The starting design was a nanobody (VHH) that set its three CDR loops against a surface of helix, strand and loop on its target, a ribosomal protein eL8/eL30/eS12/Gadd45 domain-containing protein from Bacillota. All structures and binding changes described here were computed, not measured.

Target sequence: MINQTTKILQLLGLIRRAGQLVTGEGDVIKAMQQQQTRLVFLAADAGAATQKKFRDKANTYQVTLCEDFTRLELSQALGQSRSSVAITQAGFTKKLLQLLEQTN

Starting nanobody: QVQLVESGGGVVQPGRSLRLSCAASGFTLSRYNIGWYRQAPGKQRELVARIITIIDDTNYADSVKGRFTISRDNSKNTMYLQMNSLKPEDTAVYYCAAPSFHYRRNRKEHWGQGTQVTVSS

Backbone model:
Amino acid sequence: MINQTTKILQLLGLIRRAGQLVTGEGDVIKAMQQQQTRLVFLAADAGAATQKKFRDKANTYQVTLCEDFTRLELSQALGQSRSSVAITQAGFTKKLLQLLEQTN
Amino acid sequence: QVQLVESGGGVVQPGRSLRLSCAASGFTLSRYNIGWYRQAPGKQRELVARIITIIDDTNYADSVKGRFTISRDNSKNTMYLQMNSLKPEDTAVYYCAAPSFHYRRNRKEHWGQGTQVTVSS
């Protein structure tokens, strides 16, 4: 049985190949500000200042923030070194949120 | 003072209905994902129904689909679980919960104290 973490990371890879996410701290923050995303991933091991910045922005712009995955996990899923990712397509966002809410 | 308070539990015969309520105080339910969980004796707590608030999407356990309906009234800061066609297998303590929109290892969750639902002949 594939656990939910693996399913989420595999889906991130698919979303990247479909061109339906943005990466890079500046572009991710811009996507939140412009209401182009409802779901952002930030590396669990990001520094405290970066965590606070993303948490504040996510609250301000009503964006769900997921900090469950390390930089290594996100980078491996996406095939590039990445510490933050914004999902820009509603269907993929819905599927990811359903996976994140599944299980305990 | 942050609280979730469940009400509406009780003892009912199979096939009957109950409506559970969960009143929130000290925080605004519309800024959280909200849901109902249940725990039967000797079993692990399981999800029953949830609203993923930011996309306004509902999700139900397979065992309750078509019988249970989650809803909320933001003006009363209250969430509900309408439970129809109750079965003995639905017997459990039912908890409301309001986890944060944000997913992290120390995710903040507000939980109620639970209300007992017993379905027996």

Numbering is sequential along each chain and follows no antibody scheme. In CDR3, Tyr103 lay against target Thr64, Cys66, Leu97, Leu100 and Glu101, and its backbone paired with that of target Leu65 and Glu67. It was flanked by His102, hydrogen-bonded to the target's Leu65 backbone, and Arg104, close to target Glu67 and the like-charged Arg55. In CDR2, Ile52 and Ile55 met the target helix around Leu97, while Ile54 rested on target Arg38 and Val63. Binder Asn33, Arg50, Tyr103 and Arg107 made polar contacts with target Glu101. Each new design was compared with its parent, the best design up to that point.

The first design carried I55V in CDR2, and predicted affinity fell sharply. Ile55 had leaned on Lys94 and Leu97 of the target helix, but with valine the nanobody could not be placed reliably. Those contacts hardly explain so large a response to removing one methyl group.

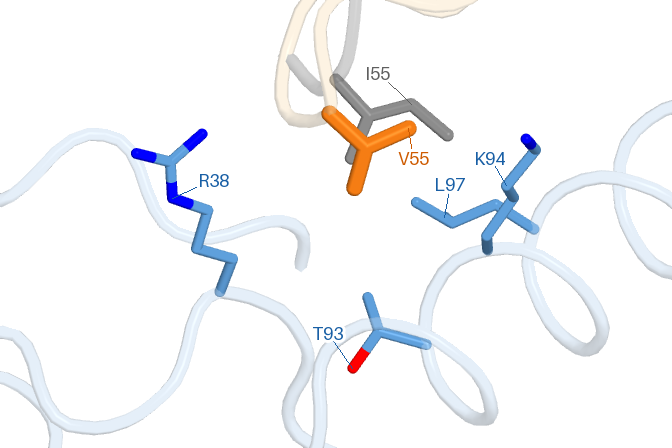
I55V near target Arg38, Thr93, Lys94 and Leu97, with the old side chain in gray, the new one in orange and target residues in blue. Here and below, any dashes link polar atoms that lie close in one sampled model; only those that persist from model to model count as bonds in the text.

The pair I54R/R104Q was predicted to be strongly deleterious, and no dependable complex emerged. Arginine in place of Ile54 may have been repelled by target Arg38. Glutamine in place of Arg104 removed a like charge near target Arg55, but also any attraction to target Glu67. Neither replacement could be blamed separately.

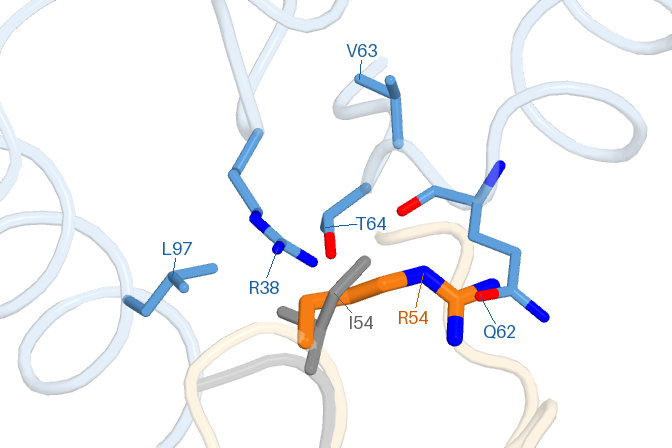
I54R beside target Arg38, Gln62, Val63, Thr64 and Leu97.

With Y103R in CDR3, predicted affinity decreased greatly. The tyrosine had spanned the target's strand and helix, whereas the arginine variant had no well-defined binding mode. A flexible, charged chain probably suited the surface around target Leu97 and Leu100 less well than a flat ring.

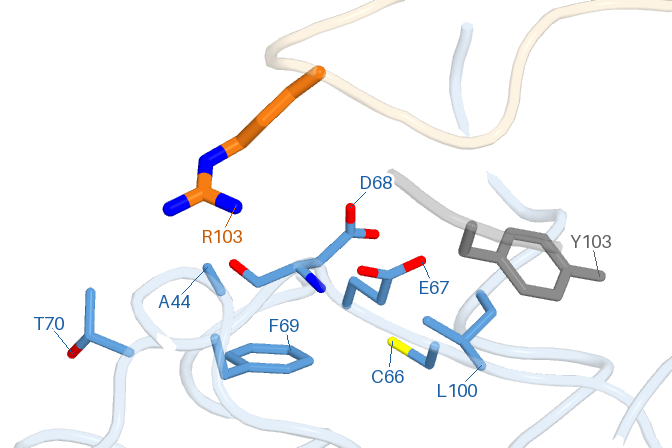
Y103R, laid onto the parent's pose, near target Cys66, Glu67, Asp68 and Leu100.

R31N/I54Q, spanning CDR1 and CDR2, was predicted to be beneficial. Binder Arg31 had hydrogen-bonded to target Asn59, while Asn31 only grazed target Gln62. Binder Gln54 exchanged the isoleucine's packing on target Arg38 and Val63 for a hydrogen bond to Thr64. An amide plausibly suited this polar patch, although the two replacements were not separated. This design became the parent.

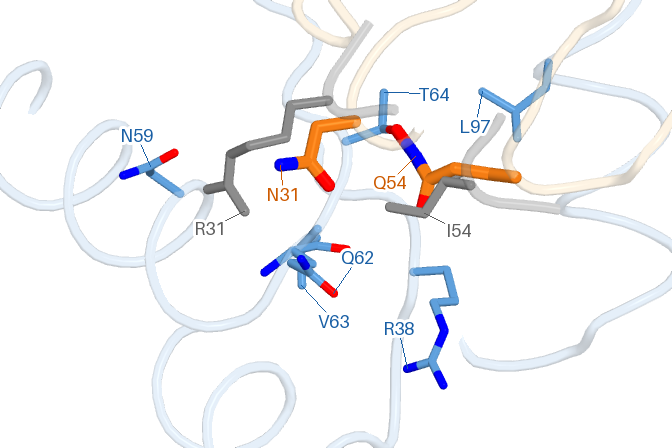
R31N/I54Q with target Arg38, Asn59, Gln62, Val63 and Thr64.

On this parent I55V was tried again, and predicted affinity rose sharply. Valine met target Lys94 and Leu97 as isoleucine had, and binder Tyr103 gained contact with target Asn104. These small differences do not account for the reversal, but the replacement's value appeared to depend on its background, perhaps on the neighbouring Gln54. Val55 was carried forward.

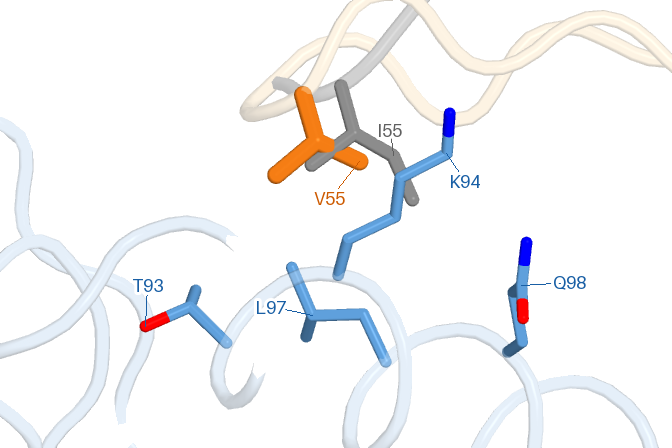
I55V against target Thr93, Lys94, Leu97 and Gln98.

For H102L in CDR3, the predicted effect was negative. His102 had touched target Thr64 and hydrogen-bonded to the Leu65 backbone. Leucine, whose side chain cannot make that bond, settled against target Arg55, Leu65 and Glu67. Binder Phe101 gained a backbone bond to target Leu65, but binder Arg104 lost its packing and salt bridge with Glu67, suggesting that the new contacts did not repay the polar ones lost.

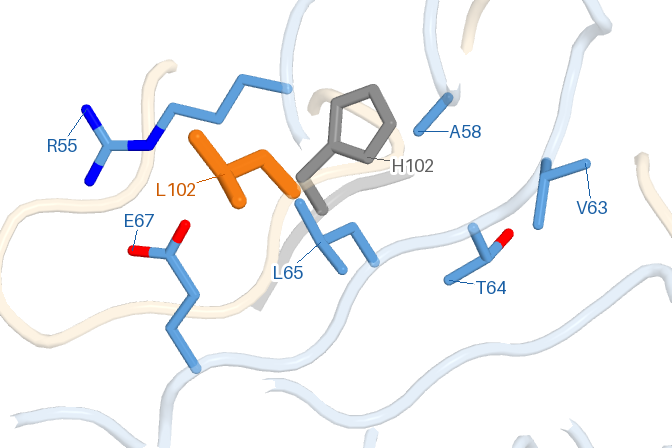
H102L among target Arg55, Thr64, Leu65 and Glu67.

F101W/R107H, also in CDR3, was expected to hurt considerably. Binder Phe101 had only brushed target Thr64, while Arg107 had formed a salt bridge with target Glu101. The variant's placement was uncertain, so the cause could have been the bulkier indole, the shorter and mostly uncharged histidine, or both.

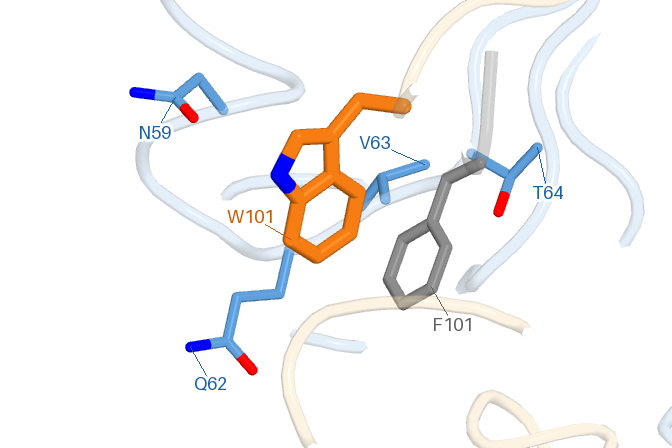
F101W near target Asn59, Gln62, Val63 and Thr64.

After Q54S in CDR2, predicted affinity fell steeply. In the parent, Gln54 hydrogen-bonded to target Arg38, Thr64 and the backbone of Gln62. The serine variant yielded no trustworthy complex. Although also polar, serine was probably too short to bridge these partners.

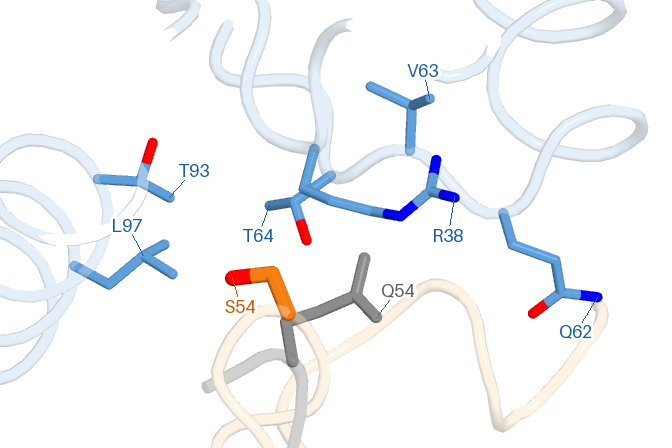
Q54S facing target Arg38, Gln62, Val63 and Thr64.

Y103W had a strongly negative predicted effect. The parent's tyrosine fitted between target Thr64 and Cys66 on the strand and Leu100, Glu101 and Asn104 near the chain's end, hydrogen-bonding to Glu101. With tryptophan the binding mode was unresolved. Aromatic character alone seemed insufficient, perhaps because the indole is wider and lacks the hydroxyl.

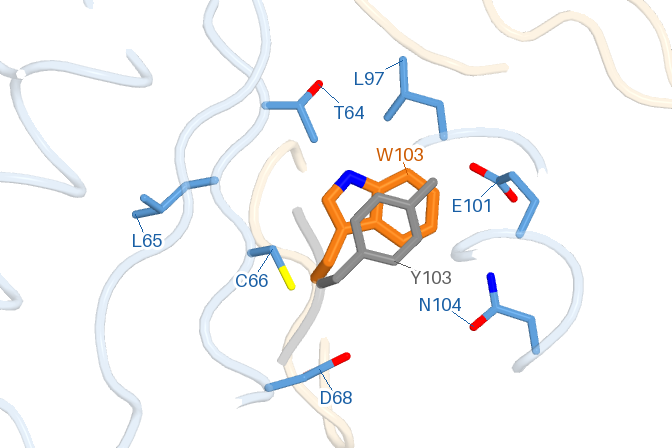
Y103W with target Thr64, Cys66, Leu97, Glu101 and Asn104.

Combining N31G in CDR1 with H102N in CDR3 (N31G/H102N) decreased predicted affinity greatly. Gly31 gave up the asparagine's faint contact with target Gln62. Asn102 kept the hydrogen bond to the target's Leu65 backbone but not the histidine's packing on Thr64. Loss of the ring or added flexibility from glycine could each have contributed.

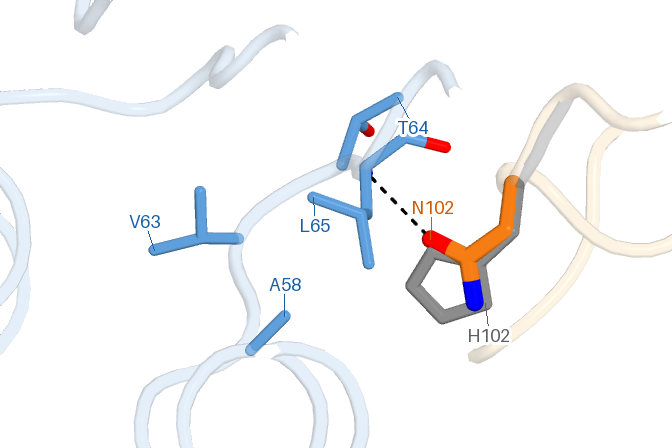
H102N beside target Ala58, Val63, Thr64 and Leu65.

The CDR2 replacement I52R was predicted to be highly deleterious. Ile52 had lain across Leu97, Gln98 and Glu101 of the target helix, and the variant found no reliable position. Arginine might in principle pair with that glutamate, but the site probably favored a compact hydrocarbon over a long, charged chain.

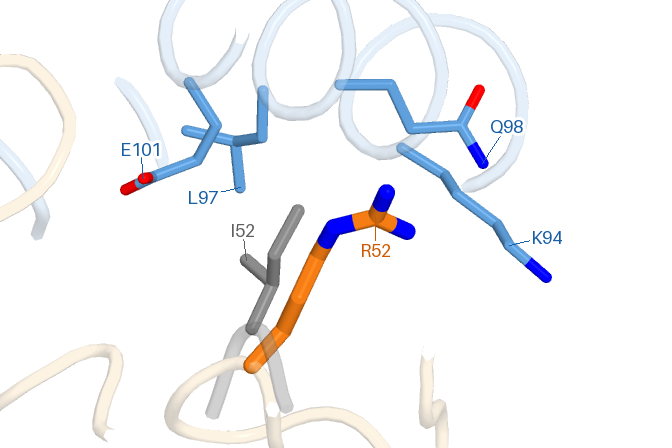
I52R, laid onto the parent's pose, with target Lys94, Leu97, Gln98 and Glu101.

When H102N was made alone, predicted affinity fell far below the parent's. The histidine's packing on target Thr64 and bond to the Leu65 backbone gave way to a marginal contact with Leu65. The replacement was therefore costly even without N31G. Taken with the leucine result, this suggested that the site rewarded a ring able both to pack and to hydrogen-bond.

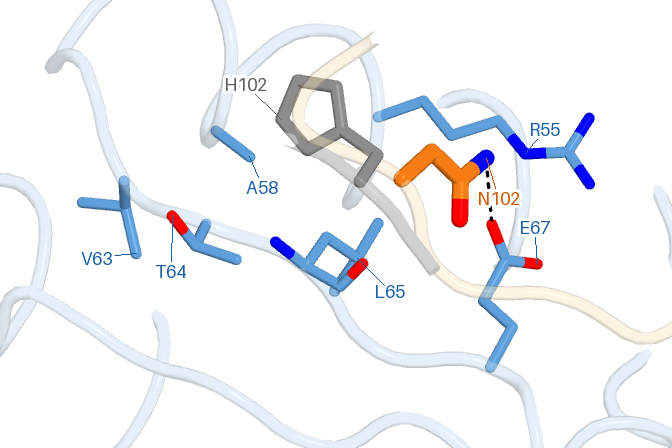
H102N near target Arg55, Thr64, Leu65 and Glu67.

The design V55Y/Y103I was expected to hurt binding badly, and its complex could not be modelled with confidence. It put a large ring where Val55 had met target Lys94 and Leu97, and removed the ring and hydroxyl with which Tyr103 had engaged target Cys66, Leu100 and Glu101. Either change might have spoiled the fit.

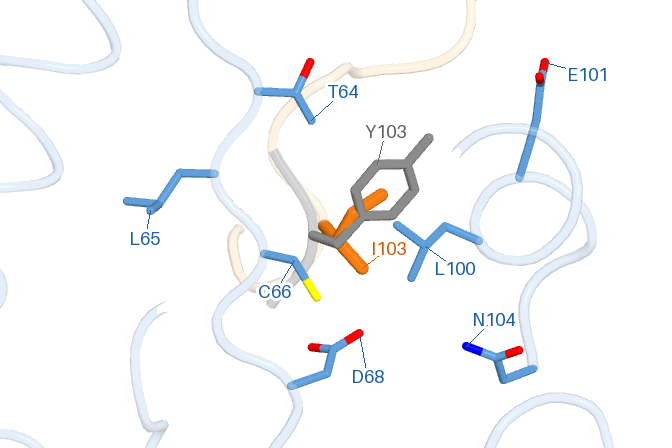
Y103I among target Thr64, Cys66, Leu100, Glu101 and Asn104.

N33Y in CDR1 brought a large decrease in predicted affinity. Asn33 had hydrogen-bonded to target Glu101, whereas tyrosine merely pressed against it, and the nanobody shifted. Binder Phe101 reached target Leu100, but binder Asp57 lost its packing on Gln98, and Tyr103 lost both its contact with target Thr64 and its backbone bond to Leu65. The added bulk seemed to have levered CDR3 away from the strand.

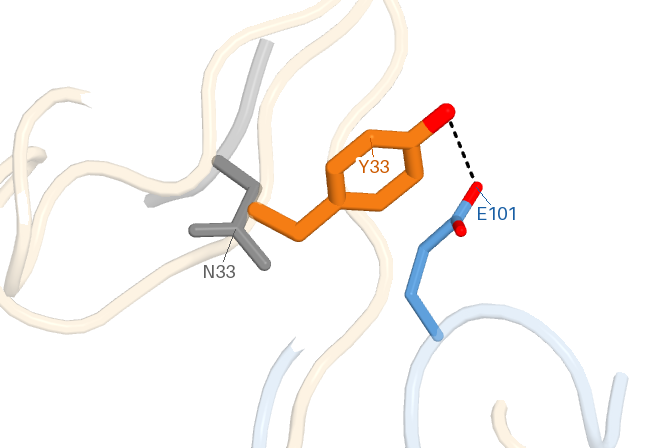
N33Y next to target Glu101.

With F101A in CDR3, predicted affinity increased. Alanine, like phenylalanine, scarcely reached target Thr64, so the local contacts offered no explanation. Elsewhere, binder Gln54 gained packing on target Arg38 and Leu97 and a hydrogen bond to the Arg38 backbone. Removing a little-used ring may have let CDR2 settle closer. This design became the parent.

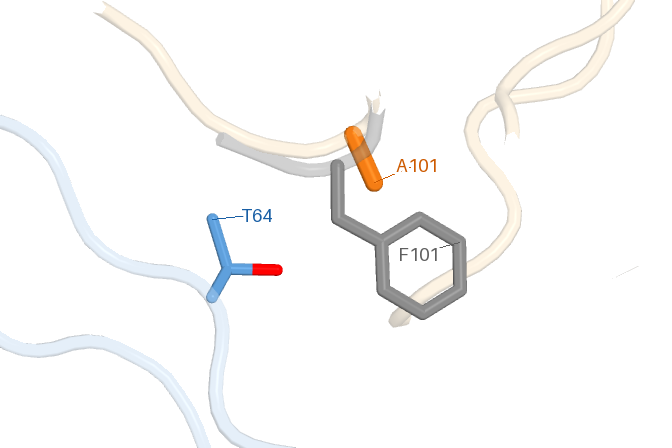
F101A next to target Thr64.

Y103Q was predicted to be severely deleterious. In place of the tyrosine's broad packing and backbone pairing, glutamine only skimmed target Asn59. Binder Ala101 and Arg104 made new contacts with target Thr64, and His102 with target Gln62, while binder Asn33 lost its bond to Glu101 and Gln54 its packing and backbone bond with Arg38. The ring had probably helped hold the whole interface in register.

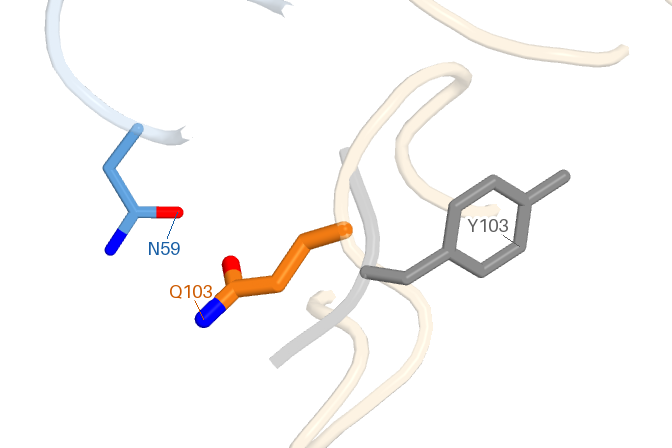
Y103Q and target Asn59, with the parent laid onto the new pose.

Y103R was then repeated on the current parent, and its predicted effect was again strongly negative. Arginine made only glancing contacts with target Asp68, Thr103 and Asn104, and binder Asp57 no longer rested on target Gln98. Even in this background, a long, charged chain apparently could not fill the tyrosine's place between strand and helix.

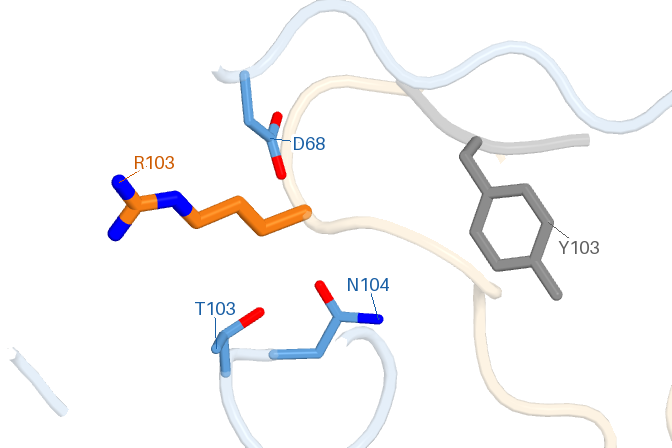
Y103R and target Asp68, Thr103 and Asn104, with the parent laid onto the new pose.

The best design overall carried R31N/I54Q/I55V/F101A. Its interface was modelled with confidence, and its predicted affinity was far above that of the start.

Final nanobody: QVQLVESGGGVVQPGRSLRLSCAASGFTLSNYNIGWYRQAPGKQRELVARIITQVDDTNYADSVKGRFTISRDNSKNTMYLQMNSLKPEDTAVYYCAAPSAHYRRNRKEHWGQGTQVTVSS

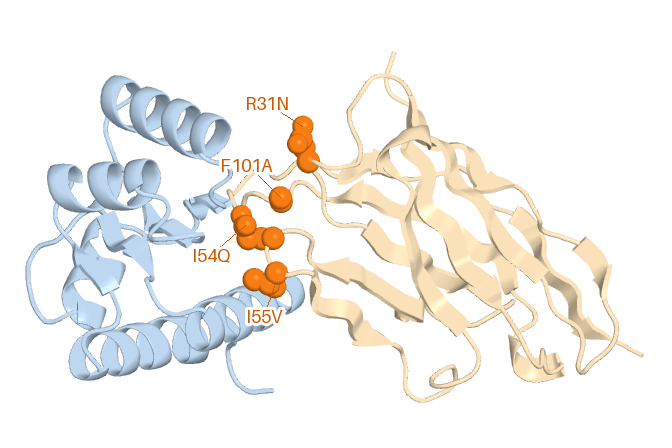
The final complex, with the target in pale blue, the binder in pale orange and the side chains that differ from the start as orange spheres.

Against this target, the predictions favored a binder built around Tyr103, with its ring between strand and helix, its hydroxyl available to target Glu101 and its backbone paired with target Leu65 and Glu67. Beside it they favored His102, which combined packing with a hydrogen bond to the strand. In CDR2 they favored compact aliphatic side chains, Ile52 and Val55, against the target helix at Leu97, and the long, neutral Gln54 reaching target Arg38, Gln62 and Thr64, although valine helped only once R31N/I54Q was present. Target Glu101 was served by the small, polar Asn33 and by a salt bridge from Arg107. That bridge, like those from binder Asp57 to target Lys94 and from binder Arg104 to target Glu67, was present in the final model but never tested in isolation. Binder position 101 made little contact and did better with alanine than with phenylalanine. The predictions argued against replacing the binder's Tyr103 or His102, putting arginine at position 52, shortening Gln54 to serine, or placing a bulky ring at position 33.